Engineer: The target is a bacterial 2-iminobutanoate/2-iminopropanoate deaminase: MKKVFGKAAVPLSMAVRAGDYVYVSGQVPVVDGKVVEGGIEAQTAAVLDHVTAVLETAGCTMSDVVKTFAILTSASDFEAFNKVYATYFPVEPPARTTVEAGLMAADIMVEIEAIAYKPIG

The starting binder is this nanobody: EVQLVESGGGLVQPGRSLTLSCAASGFSVSVAEMGWYRQAPGKQRELVAAILIQLTSYADSVKGRFTISRDNAKNSIYLQMNSLRPEDTALYYCAKSKGTLVGGPWEEDNLYWGQGTQVTVSS

Modelled complex:
Amino acid sequence: MKKVFGKAAVPLSMAVRAGDYVYVSGQVPVVDGKVVEGGIEAQTAAVLDHVTAVLETAGCTMSDVVKTFAILTSASDFEAFNKVYATYFPVEPPARTTVEAGLMAADIMVEIEAIAYKPIG
Amino acid sequence: EVQLVESGGGLVQPGRSLTLSCAASGFSVSVAEMGWYRQAPGKQRELVAAILIQLTSYADSVKGRFTISRDNAKNSIYLQMNSLRPEDTALYYCAKSKGTLVGGPWEEDNLYWGQGTQVTVSS
């Protein structure tokens, strides 16, 4: 059975649980209605803080994450992105896909979605 | 401080058009989830239209007649209301999610509200 966390007014949810898995919508580096300044490092931290917060609403932690999918607007940011990313997954990091692609709002440099595994039985 | 100021309401004849505006301050409309609600006399407040970046949604009763849009330069959202009917008569409110997370939660006690602008559709 599907359970929604944080239903939006537009057609998306912050997260969805299906069985033992929780799927987190792609998070963006927006705080208090503004895109985070400070380049890829500041934005990556903001995004991963958002992933952490969304997981908590579904009863999960970052250690439950088994897969991430990261989108960077510039491949040249990959090293700096990884520096911050590594601090959020210090033990048994999840599987990951990282791609270079355009994102849906100006000044957003990174978006990350996550899948968590946490049995509820 | 988040502020939302609606304008553009008025008295119009059925079949005519009206554009509502919501000027926003304290945040960027370009990355916020925002919407228009309406409340007719004696009825519950209902979500009419919502926008987040390029995603939009509409109540079934207004699809094809109303269009929500955003102007980032003016930090404003709009509701274009075409083919107005007497049942569209209501107080129209602009709303913004209080959350810092994109895309929700969208609940009435978790929204910032404007003061409302009255739309009256009558002969």
């Amino acid at each position: 059975m599907k359970k929604v966390f944080g239903k939006a007014a537009v057609p998306l949810s912050m997260a969805v649980r299906a069985g033992d898995y929780v799927y987190v919508s792609g998070q963006v580096p927006v705080v208090d209605g503004k895109v985070v300044e400070g380049g890829i490092e500041a934005q990556t931290a903001a995004v991963l803080d958002h992933v952490t917060a969304v997981l908590e609403t579904a009863g999960c932690t970052m250690s439950d994450v088994v897969k991430t999918f990261a989108i960077l607007t510039s491949a040249s940011d990959f090293e700096a992105f990884n520096k911050v990313y590594a601090t959020y997954f210090p033990v048994e990091p999840p599987a990951r896909t990282t791609v270079e692609a355009g994102l849906m709002a100006a000044d957003i440099m990174v978006e990350i979605e996550a899948i968590a595994y946490k049995p509820i039985g | 401080e988040v502020q939302l100021v609606e304008s553009g309401g008025g008295l119009v004849q059925p079949g005519r058009s009206l554009t509502l505006s919501c000027a926003a301050s304290g945040f960027s409309v370009s990355v916020a989830e925002m919407g228009w609600y309406r409340q007719a006399p004696g009825k519950q407040r209902e979500l009419v239209a919502a926008i987040l970046i390029q995603l939009t949604s509409y109540a079934d009763s207004v699809k094809g007649r109303f269009t929500i849009s955003r102007d980032n330069a003016k930090n404003s959202i709009y509701l274009q209301m075409n083919s107005l009917r007497p049942e569209d008569t209501a107080l129209y409110y602009c709303a913004k999610s209080k959350g810092t997370l994109v895309g929700g939660p969208w609940e009435e006690d978790n929204l910032y509200w404007g003061q409302g602008t009255q739309v009256t559709v009558s002969s």

How does it sit?

Analyst: All structures and outcomes here are computed, with no measured affinities behind them. Numbering is sequential along each chain, not an antibody scheme.

In CDR1, F27, S28 and V31 meet the target's V30–G33 loop. Binder E33, CDR2 and CDR3's W106 gather around the target's K7–V10 loop. Binder L101 rests against target M14 and H50, and V102 against target V28 and V30.

Engineer: Taking that as the parent sequence, do S28N and I51M together raise binding?

Analyst: They don't; predicted binding is about flat. Position 28 hydrogen-bonds to target G33 backbone to backbone, which asparagine preserves. Either side chain at 51 only grazes target V10.

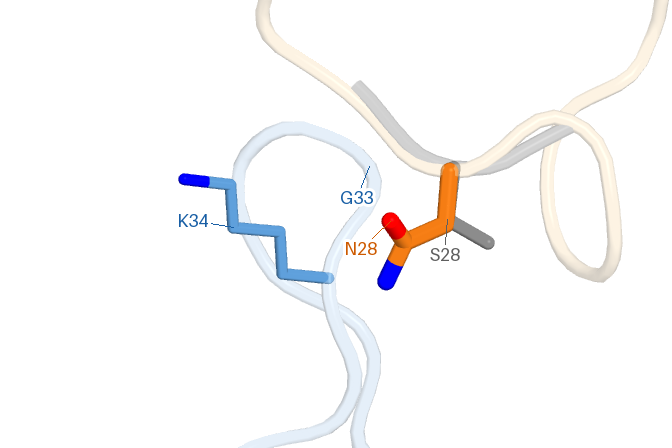
S28N beside target G33 and K34, with the old side chain gray, the new one orange and target residues blue. Each close-up shows one of several predicted models, with close polar atoms joined by dashes; the text goes by what most predictions agree on, which may be fewer bonds.

Engineer: How does the L52H mutant compare with the parent sequence?

Analyst: It is predicted to bind far more weakly. Leucine lies against target V10, and polar histidine may suit that hydrophobic contact poorly, though the mutant cannot be placed reliably.

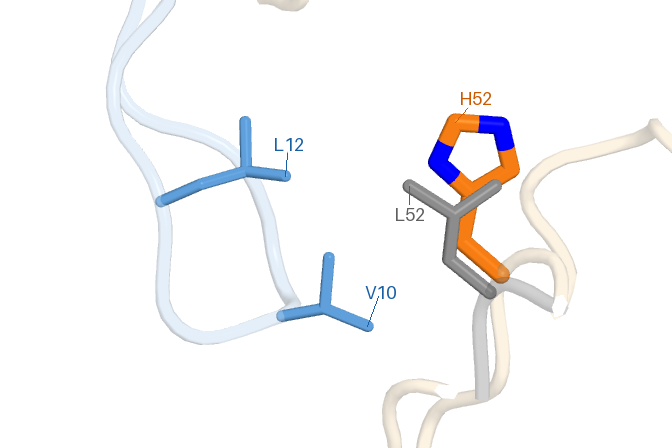
L52H beside target V10 and L12.

Engineer: Is Q54G with G104A tighter or looser?

Analyst: Looser, as modelled. Position 54 has no consistent contact either way. G104 skims target G6, K7, A8 and M14; alanine keeps only K7, and binder E33 stops resting on target A8. The added methyl may shift CDR3, but neither mutation is isolated.

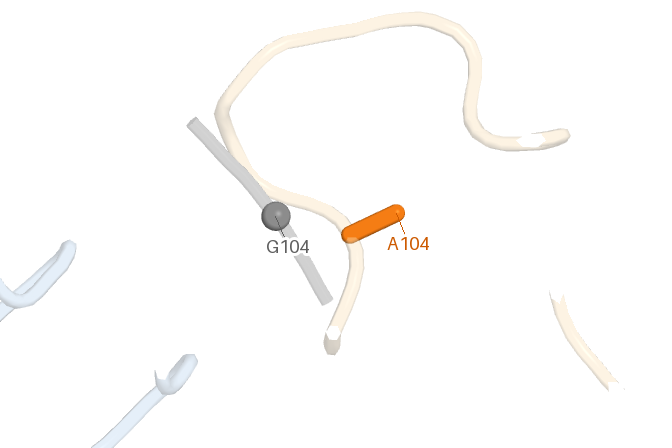
G104A, with the old binder laid onto the new pose.

Engineer: Is the effect of Q54G, T56I and S57G on affinity positive, negative or null?

Analyst: Strongly negative in the prediction, with no dependable pose. In the parent sequence, T56 brushes target V10 and P11, and S57 hydrogen-bonds to target A9's backbone. Losing the serine hydroxyl is one possible cause.

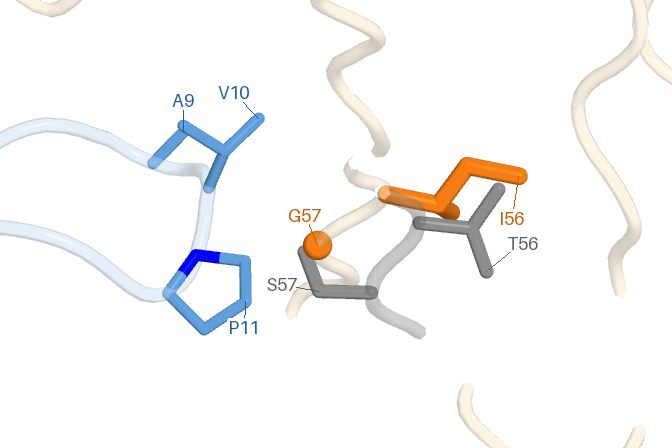
S57G and T56I beside target A9, V10 and P11.

Engineer: Do G26T, I51K and L55V raise binding?

Analyst: They don't; predicted binding falls sharply, and the pose is uncertain. G26 originally skirts target D32 and K34, while I51 grazes target V10 and L55 leans on it. A shorter side chain or a new charge near that valine could be responsible.

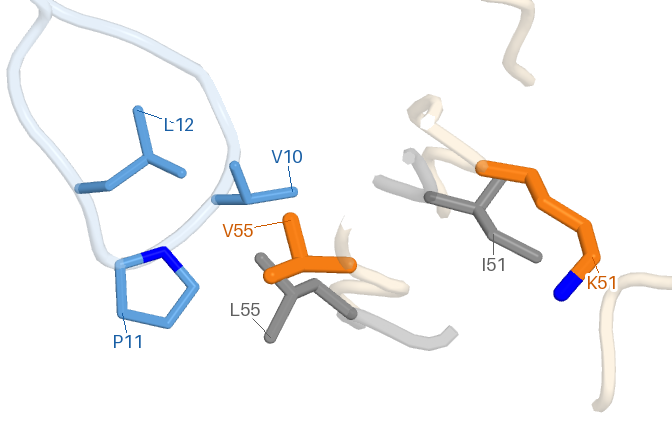
L55V and I51K beside target V10, P11 and L12.

Engineer: How does the T100D mutant bind?

Analyst: Far more tightly, by prediction, and it becomes the parent sequence. Threonine only brushes the target, whereas aspartate settles against target V30 and V31 and hydrogen-bonds to the backbone of D32 and G33. Carboxylates suit backbone NH groups, which apparently outweighs the nearby negative charge of target D32. Binder L55 and V102 also gain target L12, and L101 gains target A53, although V102 leaves target V30.

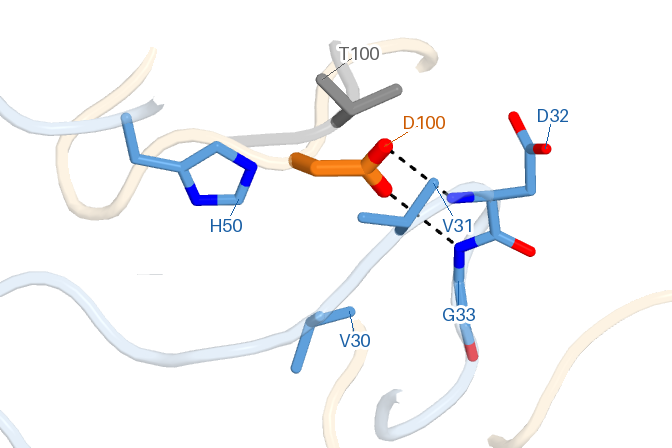
T100D beside target V30, V31, D32, G33 and H50.

Engineer: Is L52G with D100T tighter or looser?

Analyst: Much looser, as computed. Threonine gives up aspartate's hydrogen bonds, glycine scarcely reaches target V10, and binder L55 loses target L12. A new contact between binder Q54 and target M104 evidently cannot compensate.

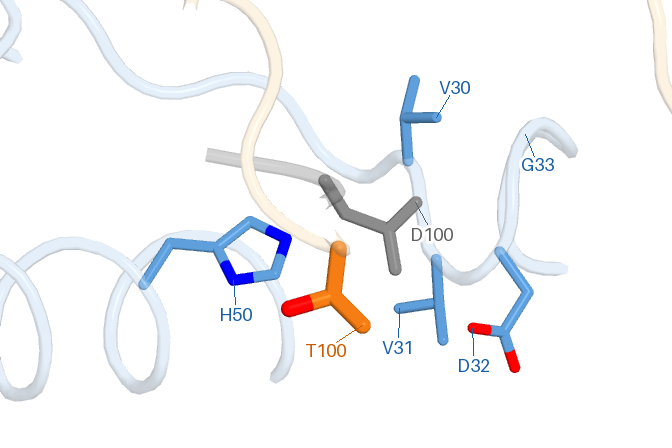
D100T beside target V30, V31, D32, G33 and H50.

Engineer: What effect do Q54G and W106F have on affinity?

Analyst: A positive one in the prediction, so both carry forward. Phenylalanine keeps tryptophan's backbone hydrogen bond with target K7 and its fit against A8 and A9, suggesting the smaller ring suffices. Position 54 still lacks a stable partner, so the contacts leave the gain unexplained.

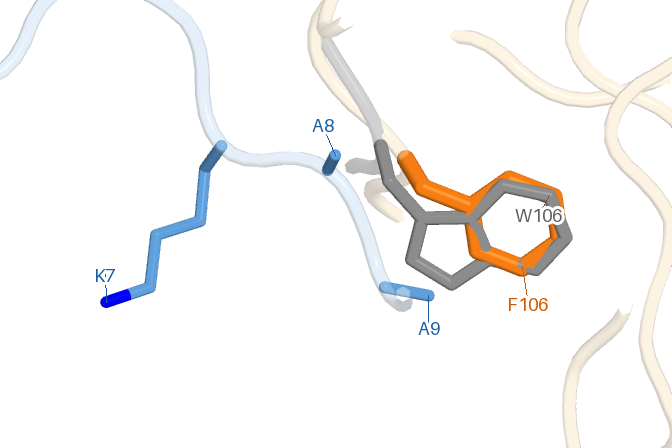
W106F beside target K7, A8 and A9.

Engineer: Do I51V, I53L and G99S raise binding?

Analyst: They do, as modelled, and all join the parent sequence. The contacts don't show why. Position 51 still grazes target V10, 99 has no consistent partner, and 53 trades firm contact with target M104 for a light touch on M104 and A105.

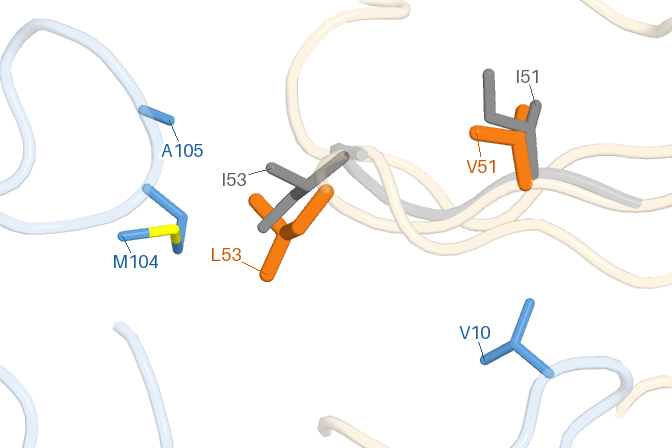
I53L and I51V beside target V10, M104 and A105.

Engineer: How does D100G compare with this parent sequence?

Analyst: It is expected to bind more weakly. Glycine makes a backbone hydrogen bond to target H50, but that seems a poor substitute for aspartate's hold on the target's V30–G33 loop.

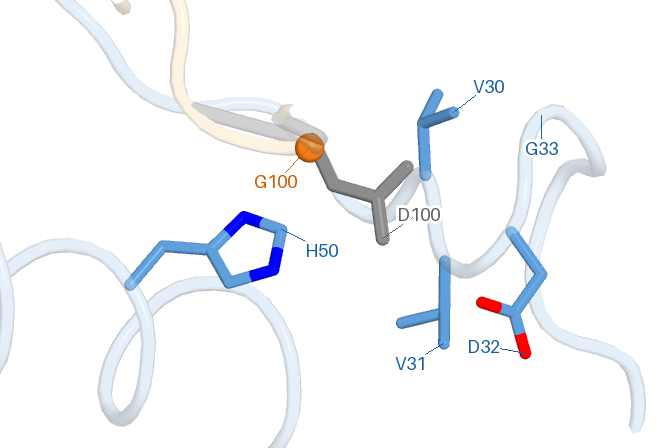
D100G beside target V30, V31, D32, G33 and H50.

Engineer: Is V51W with G104Q tighter or looser?

Analyst: Looser, by prediction. Both positions keep their faint contacts, and binder P105 gains target G6. However, binder F106 loses its backbone bond with target K7, and both F106 and E33 lose their packing against target A8. Added bulk at either position may displace these neighbours.

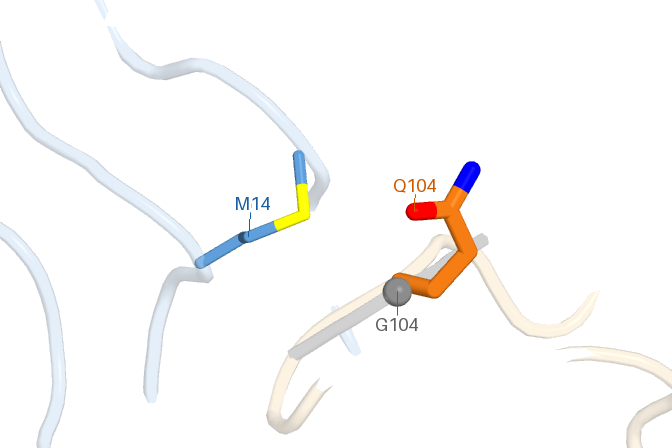
G104Q beside target M14.

Engineer: Is the effect of P105D positive, negative or null?

Analyst: Essentially null for predicted affinity, so proline stays. It only skims target K7, while aspartate hydrogen-bonds to that residue's backbone. The cost of shedding water or loosening the loop may cancel the benefit.

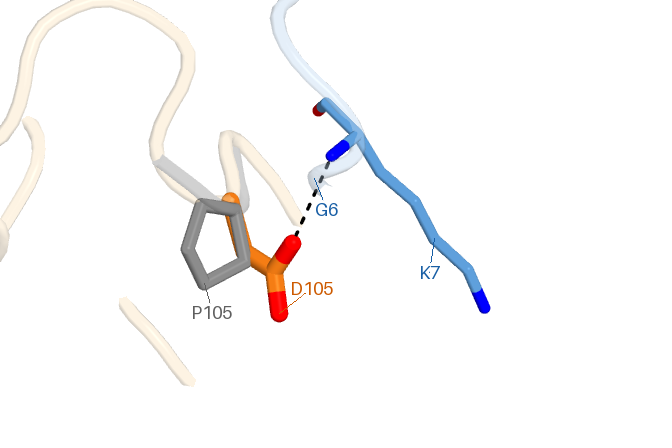
P105D beside target G6 and K7.

Engineer: Do S28T and G103N raise binding?

Analyst: They don't; computed binding drops steeply. T28 keeps the backbone bond with target G33. G103 lies lightly along target F5–A8 and L12–M14, whereas asparagine brushes target M14, Q27, H50 and V54. Binder L101 loses target M14, H50 and A53 and meets V28 instead, suggesting a displaced CDR3.

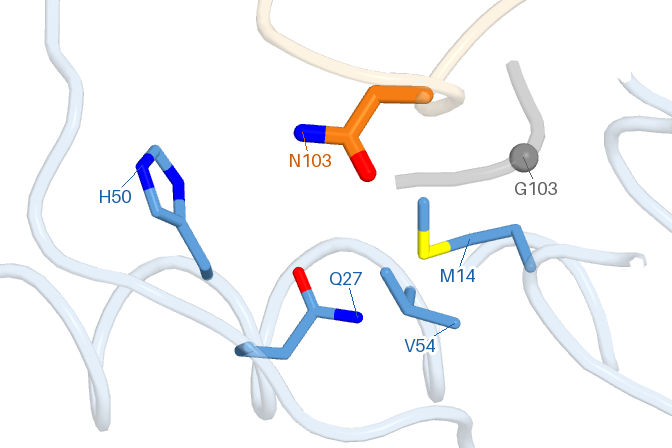
G103N beside target M14, Q27, H50 and V54, with the old binder laid onto the new pose.

Engineer: How does G103E alone bind?

Analyst: Far more weakly than the parent sequence, as modelled. Of glycine's light contacts, glutamate keeps only target M14, and binder L101 makes the same exchange of partners. This single mutation suggests there is little room for a side chain at 103.

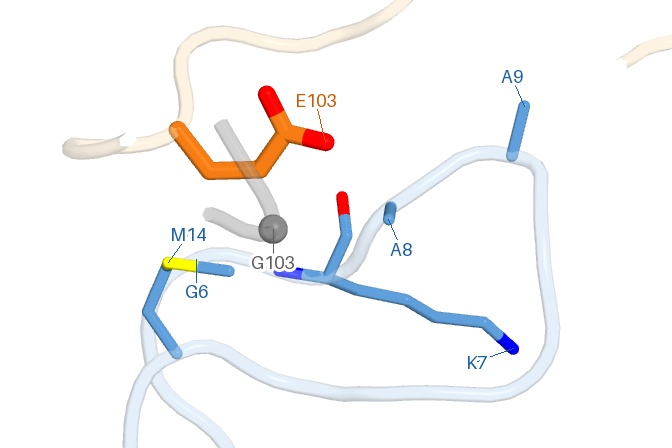
G103E beside target G6–A9 and M14, with the old binder laid onto the new pose.

Engineer: Is K96N with G103M tighter or looser?

Analyst: Far looser in the prediction. Position 96 loses a faint contact with target G33. Methionine nestles against target M14 and V54, and binder V102 gains target A8 and M14, but L101 loses target M14, A53 and V54. Methionine seems to compete with leucine for the same surface.

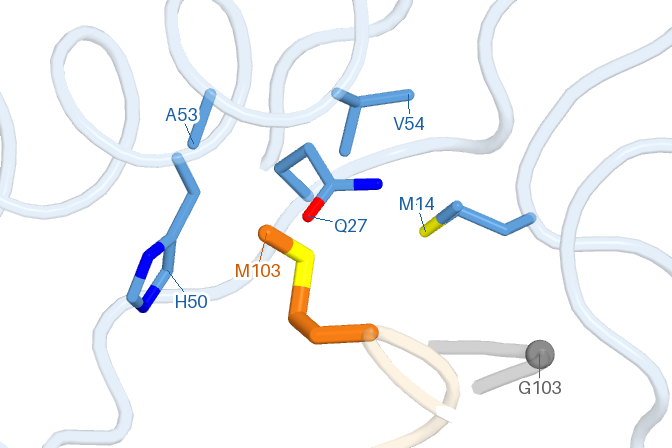
G103M beside target M14, Q27, H50, A53 and V54, with the old binder laid onto the new pose.

Engineer: What is the effect of G26A on affinity?

Analyst: About null, as computed, so glycine stays. Both residues merely skirt target D32 and K34, where a methyl apparently fits without contributing.

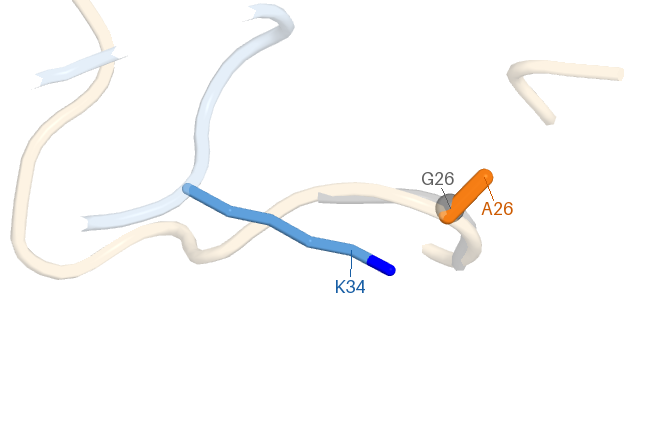
G26A beside target K34.

Engineer: Do S28G and P105A raise binding?

Analyst: They don't; predicted binding is roughly level. G28 keeps the bond with target G33, which needs no side chain, and 105 still grazes target K7. Binder G103 and G104 gain backbone bonds with that lysine, while E33 loses its packing against target A8.

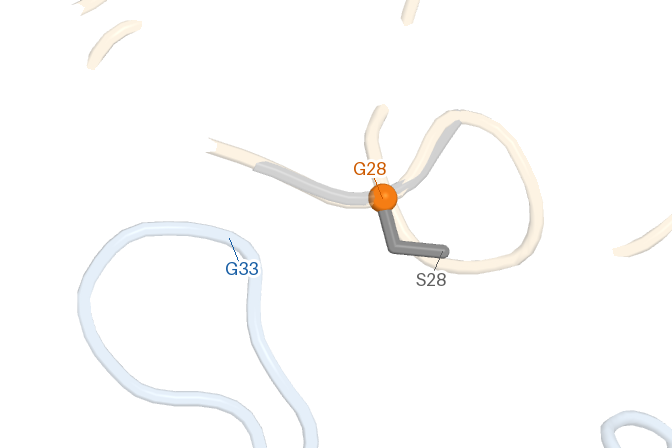
S28G beside target G33.

Engineer: Which design ranks best overall?

Analyst: The one carrying I51V, I53L, Q54G, G99S, T100D and W106F. It has a confidently modelled interface and is predicted to bind far better than the start.

Its sequence is: EVQLVESGGGLVQPGRSLTLSCAASGFSVSVAEMGWYRQAPGKQRELVAAVLLGLTSYADSVKGRFTISRDNAKNSIYLQMNSLRPEDTALYYCAKSKSDLVGGPFEEDNLYWGQGTQVTVSS

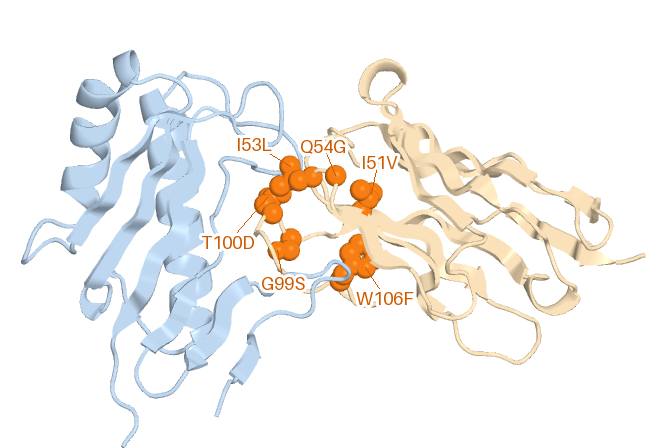
The final complex, with the target pale blue, the binder pale orange and side chains that differ from the start as orange spheres.

Engineer: What does this target want from a binder?

Analyst: The predictions favor hydrogen bonds to its loop backbones, flanked by hydrophobic packing. Binder D100 is the clearest case, bonding to target D32 and G33, while binder E33 and S57 bond to target A9. Position 28 works through its backbone and tolerates several residues.

For packing, they favor leucines at binder 52 and 55 around target V10, L101 against target M14, H50, A53 and V54, V102 against target L12, Q27 and V28, and an aromatic ring at 106 over target A8 and A9.

They disfavor replacing binder L52 or D100, and adding a side chain at G103 or, less certainly, G104. Those glycines touch the target only lightly, but appear to let their neighbours sit in place.